Researcher: The target is a nuclease from Thalassospira, or possibly one domain of it.

Target sequence: MNKGVRRSNPEEIIHRSVVQYLNCVLPAGVIFFHPANGGVRSKAEGGIFKALGVKAGTPDLVFILPGGRTAFAEIKGPNGSLSKTQKMFRDDALALGCAWVEVRSIDDMKDALTEWGILQ

Starting nanobody, numbered sequentially along the chain: QVKLQQSGGGLVQPGGSLRLSCAASESLESFIMMGWYRQAPGNQRELVATIKLNGGIEYADSVKGRFTISRDNAKNTVYLQMNNLEPGDTAVYYCNLQRPDPDSILEDYWGQGTQVTVSS

Modeller: The structures and effects discussed here are a model's predictions, plausible but not verified by measurement.

Researcher: The first candidate is I32→Q/L53→W. The binder's I32, in CDR1, rests against target Y21, C24 and V25, while L53, in CDR2, grazes C24 and V25. Is this bad news for predicted binding?

Modeller: Yes, predicted binding suffers badly, and the model cannot place the binder reliably. A polar glutamine may suit this hydrophobic patch poorly, or tryptophan may crowd it.

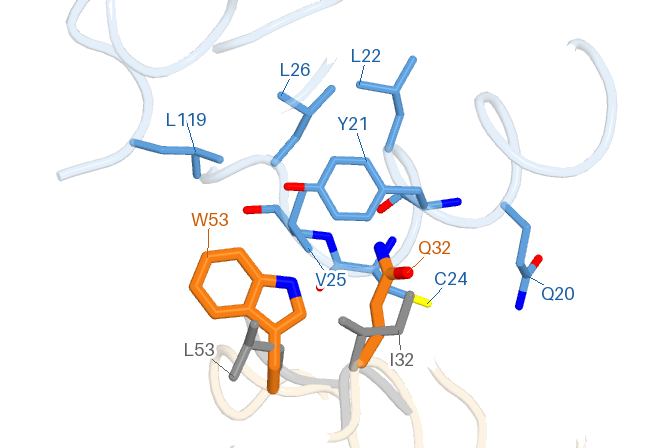
I32→Q/L53→W laid onto the earlier pose near target Y21, C24 and V25, with old side chains gray, new ones orange and target residues blue. Dashes in these pictures mark polar contacts in a single prediction; the discussion ignores those that don't recur across predictions.

Researcher: Evaluate D103→S. This CDR3 aspartate has no consistent contact with the target.

Modeller: There is no discernible effect on predicted affinity. Serine finds no partner either, so the charge seems to matter little here. We keep the starting design.

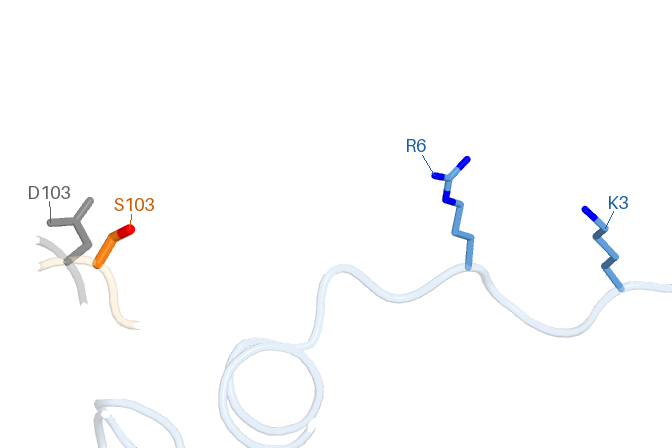
D103→S with target K3 and R6.

Researcher: The binder's I105, in CDR3, brushes target I13, S17 and I106. Is I105→Y predicted to bind more strongly, more weakly or the same?

Modeller: About the same. Tyrosine settles against target I13, I14 and S17, but the closer contact brings no clear gain, and it is not kept.

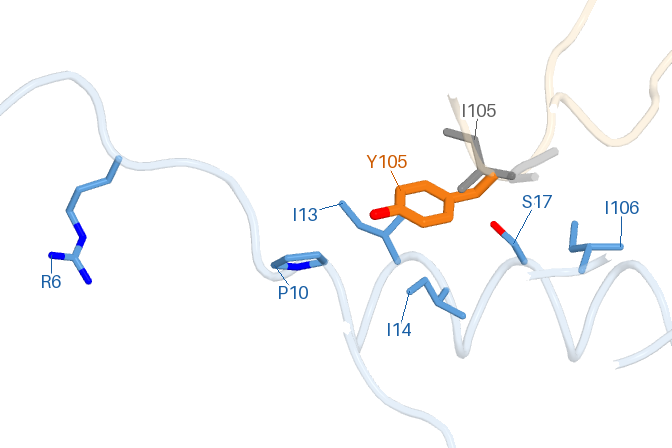
I105→Y with target I13, I14, S17 and I106.

Researcher: Classify P100→L/S104→V as increasing, decreasing or not changing predicted binding. In CDR3, P100 leans on target I106, and S104 on target S105.

Modeller: Predicted binding decreases sharply, with no dependable pose. Losing proline's rigidity or adding a branched valine could reshape the loop, but the two effects cannot be separated.

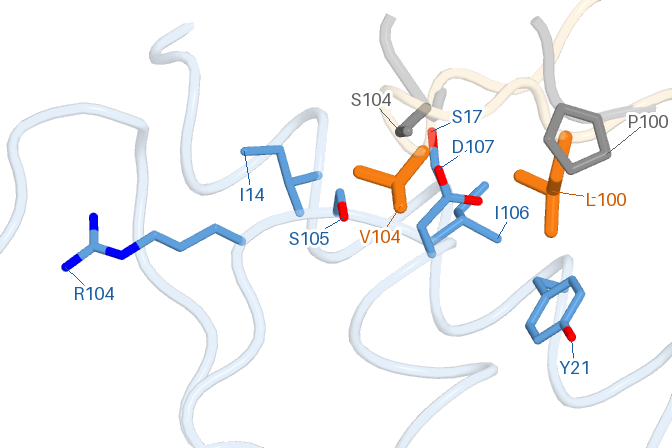
P100→L/S104→V laid onto the earlier pose near target Y21, S105 and I106.

Researcher: D101→V replaces a CDR3 aspartate that has no lasting contact with the target. Does predicted binding suffer?

Modeller: No, good news: predicted binding rises, and this becomes the best design so far. Valine makes no lasting contact either, so the contacts don't explain the gain. An effect on loop shape is one possibility.

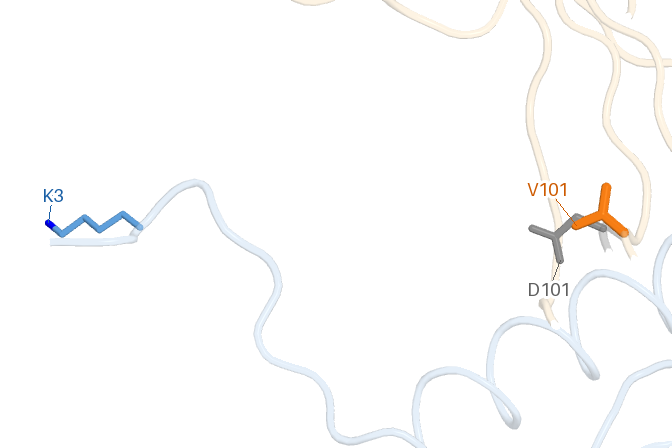
D101→V with target K3.

Researcher: Evaluate N54→E/I105→L on that background. The binder's N54, in CDR2, hydrogen-bonds to the backbone of target N23, C24 and L26. It also lies against C24 and V25 and has a backbone-to-backbone bond with C24. Binder I105 skims target I13, I14, S17 and I106.

Modeller: Predicted affinity falls steeply, and no convincing complex forms. Glutamate is longer and lacks asparagine's hydrogen-bond-donating amide, which makes it the likelier cause, though the leucine may contribute.

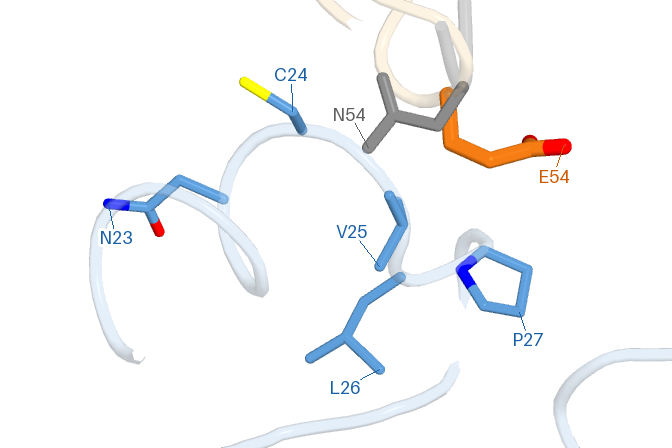
N54→E with target N23, C24, V25 and L26.

Researcher: Where does K52→E/P100→D fall: stronger, weaker or no change? The binder's K52, in CDR2, touches target C24, and P100 now meets target Y21 and I106.

Modeller: It is a much weaker binder in the prediction, with no settled position. Both mutations put a carboxylate beside largely nonpolar surface, where shedding water is probably costly.

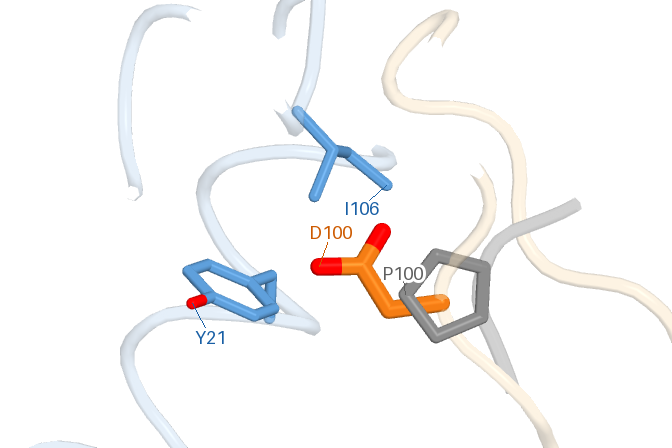
P100→D laid onto the earlier pose near target Y21 and I106.

Researcher: Classify N54→F alone. It replaces the binder asparagine that bonds to the backbone of target N23, C24 and L26.

Modeller: Predicted binding is greatly decreased, and the pose becomes uncertain. Those target residues lie where a helix ends, a place where backbone groups often need hydrogen-bond partners. A phenyl ring offers none and is probably too bulky as well.

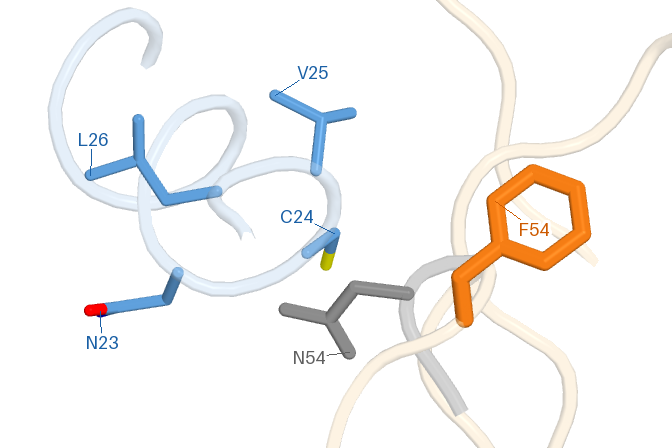
N54→F laid onto the earlier pose near target N23, C24, V25 and L26.

Researcher: Is Q98→R/L106→Q bad news? In CDR3, Q98 hydrogen-bonds to target Q20, and L106 nestles against target S17, Q20 and I106.

Modeller: Yes, predicted binding suffers heavily, and the model finds no trustworthy arrangement. Arginine may be too long to preserve the bond, or glutamine too polar to stand in for leucine.

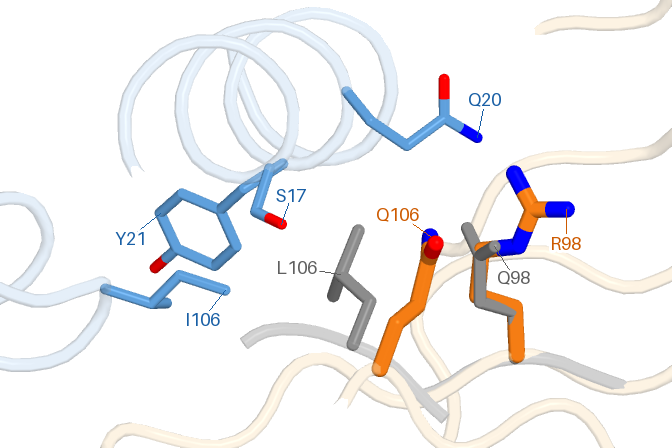
Q98→R/L106→Q laid onto the earlier pose near target S17, Q20 and I106.

Researcher: Evaluate P100→F, at the binder proline that sits against target Y21 and I106.

Modeller: Predicted affinity increases, making this the best design so far, with V101 retained. Phenylalanine keeps both contacts and reaches target S17, so its broad ring probably covers this surface better. Nearby, binder S104 gains contact with target I106 and a hydrogen bond to its backbone. Binder Q98 loses its bond to target Q20, and binder L106 draws back from target Q20 and I106, so the gain comes despite some losses.

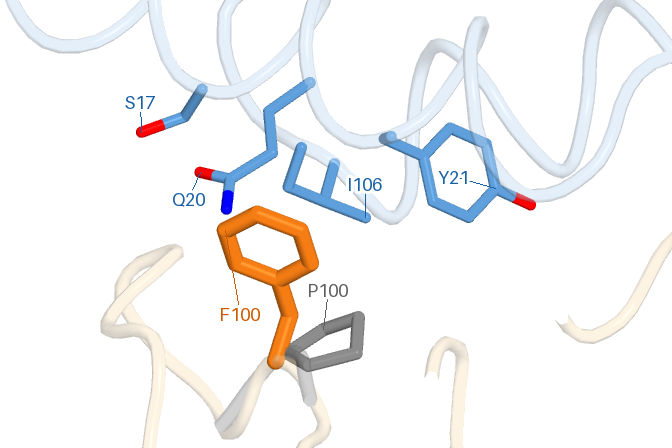
P100→F with target S17, Q20, Y21 and I106.

Researcher: The binder's L53 now rests on target V25. Does L53→E give a stronger binder, a weaker one or no change?

Modeller: A far weaker one, as modelled. Glutamate only grazes target C24 and V25. It likely gives up a useful hydrophobic contact while bringing a charge that neither residue can balance.

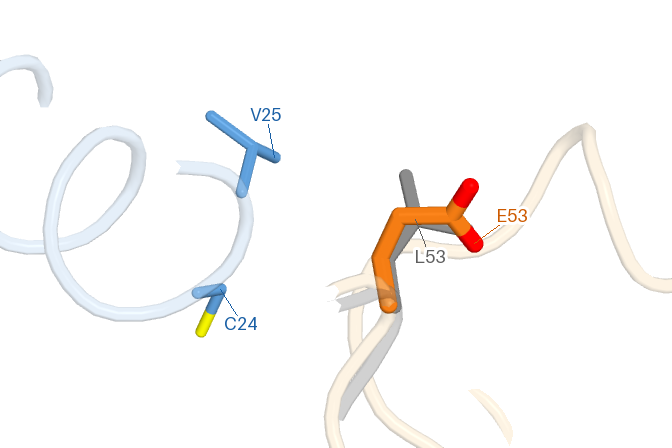
L53→E with target C24 and V25.

Researcher: Classify I32→A. The binder's isoleucine currently contacts target Y21 and C24.

Modeller: Predicted binding is strongly decreased. Alanine still touches C24 but loses Y21, which suggests this position needs hydrophobic bulk. Binder S104 also trades its packing against target I106 for a backbone hydrogen bond to target S17.

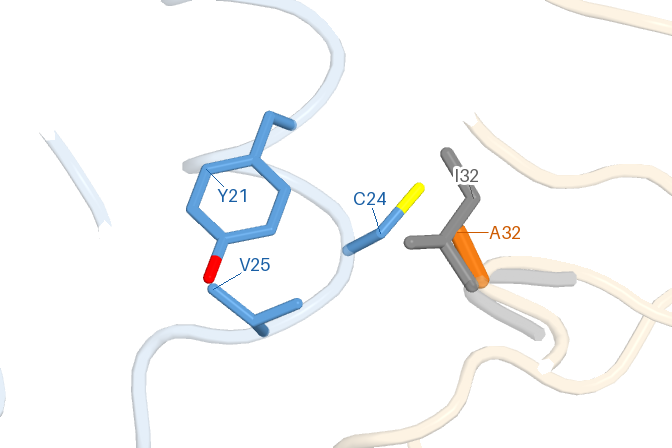
I32→A with target Y21, C24 and V25.

Researcher: Is N54→D/L106→V bad news? The binder's N54 still bonds to the target backbone at N23, C24 and L26, while binder L106 only brushes target Q20.

Modeller: Yes, predicted binding drops a long way, leaving no credible pose. Aspartate has nearly asparagine's shape, but its side chain cannot donate hydrogen bonds and may repel backbone carbonyls. The valine could also be responsible.

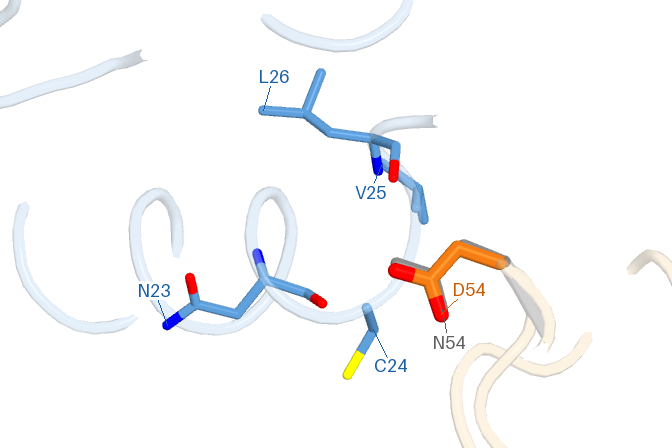
N54→D laid onto the earlier pose near target N23, C24, V25 and L26.

Researcher: Evaluate E29→L/S104→Y. The binder's E29, in CDR1, has no regular target contact. Binder S104 lies against target I106 and hydrogen-bonds to its backbone.

Modeller: Predicted affinity increases, and both mutations join the best design so far. L29 still has no regular contact. Y104 lies against target I13 and I14, and its backbone bonds to target S17. Binder D103 now touches target S105 and pairs backbone to backbone with target I106. Covering two isoleucines with an aromatic ring is a plausible reason, but neither mutation appears alone, so the credit stays with the pair.

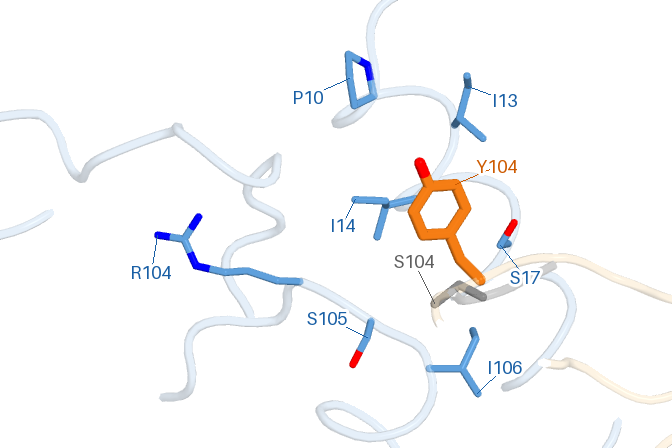
S104→Y with target I13, I14, S17, S105 and I106.

Researcher: Sort L106→H as stronger, weaker or no change. This binder leucine makes only glancing contact with target Q20.

Modeller: Much weaker in the prediction, even though histidine gains a hydrogen bond to Q20. The contacts don't account for that. Leucine may help support the shape of CDR3.

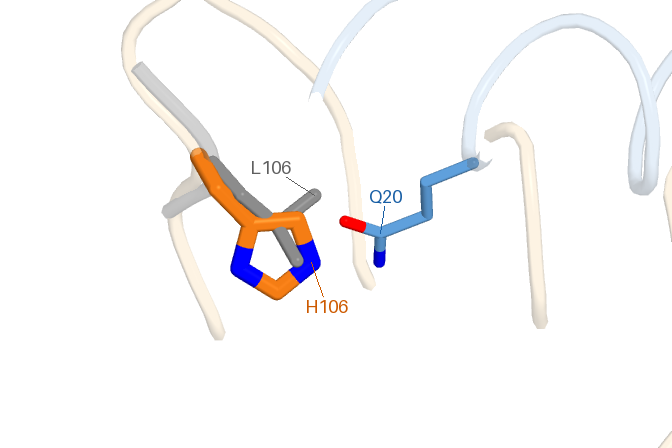
L106→H with target Q20.

Researcher: Classify F100→I. The binder's phenylalanine now spans target S17, Q20, Y21 and I106.

Modeller: Predicted binding is greatly decreased, and the binder has no clear placement. Hydrophobicity alone seems insufficient. Isoleucine branches close to the backbone and may offer neither phenylalanine's flat surface nor the original proline's constraint on the loop.

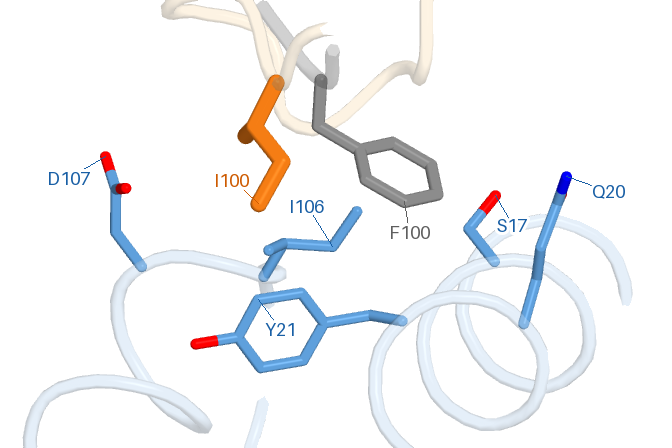
F100→I with target S17, Q20, Y21 and I106.

Researcher: Does K52→N/N54→L hurt predicted binding? The binder's K52 leans on target C24, and N54 holds the target backbone around it.

Modeller: Yes, predicted binding suffers severely, with no reliable complex. Leucine is close to asparagine in size but cannot make its side-chain hydrogen bonds. Shortening residue 52 may also cost the C24 contact.

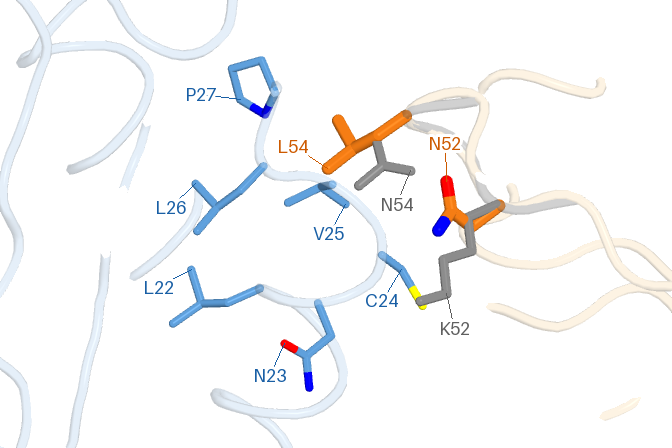
K52→N/N54→L laid onto the earlier pose near target N23, C24, V25 and L26.

Researcher: Evaluate N54→R, again replacing the binder's link to the backbone of target N23, C24 and L26.

Modeller: Predicted affinity decreases markedly, and the model cannot settle on a pose. Arginine can donate hydrogen bonds but is probably too long to make them here. Together with the other replacements, this suggests the site needs both asparagine's short reach and its amide.

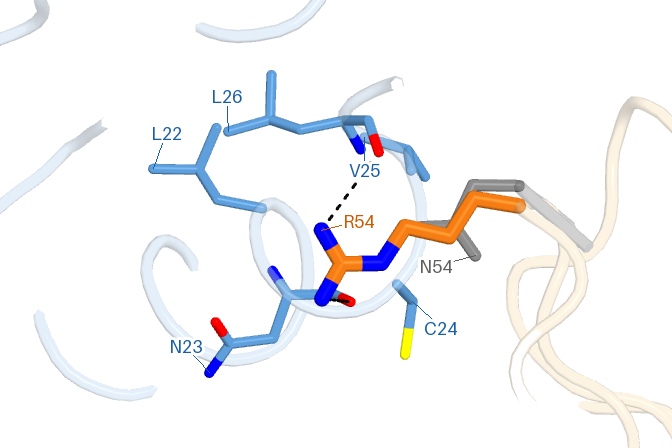
N54→R with target N23, C24, V25 and L26.

Researcher: Which design is best overall?

Modeller: The one carrying E29→L/P100→F/D101→V/S104→Y. It is predicted to bind far better than the start, though confidence in its interface is only moderate.

Its sequence is: QVKLQQSGGGLVQPGGSLRLSCAASESLLSFIMMGWYRQAPGNQRELVATIKLNGGIEYADSVKGRFTISRDNAKNTVYLQMNNLEPGDTAVYYCNLQRFVPDYILEDYWGQGTQVTVSS

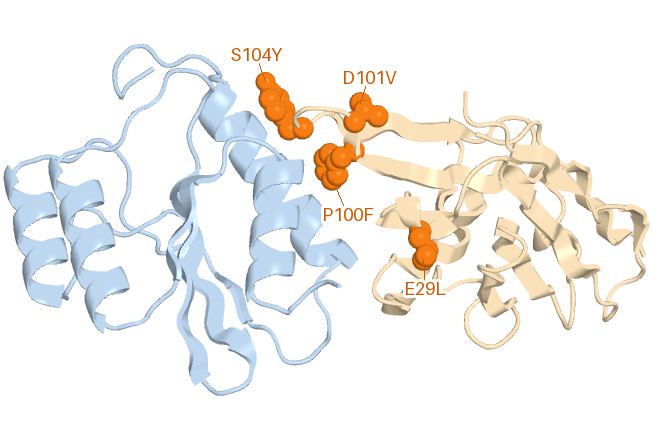
The final complex, with the target pale blue, the binder pale orange and side chains that differ from the start as orange spheres.

Researcher: What does this target want from a binder?

Modeller: The predictions favor covering the target helix from I13 to V25 and holding the backbone at its end. That means asparagine at binder position 54, bonded to target N23, C24 and L26. Around it, they favor hydrophobic side chains such as I32 and L53 against target Y21, C24 and V25. Binder K52 also touches C24, though it is never changed alone.

In CDR3, they favor an aromatic ring at 100, spanning target S17, Q20, Y21 and I106. Binder Y104 covers target I13 and I14, while the backbone of binder D103 pairs with target I106. V101 and leucine at binder 106 are favored for reasons the contacts leave open, and L29 is supported only together with Y104.

The predictions argue against replacing the binder's N54, shrinking I32, putting a negative charge at 53 or swapping the ring at 100 for isoleucine. They also caution against judging a mutation by added contacts alone, since tyrosine at binder 105 packs more closely for no clear gain, and histidine at binder 106 adds a hydrogen bond yet fares much worse.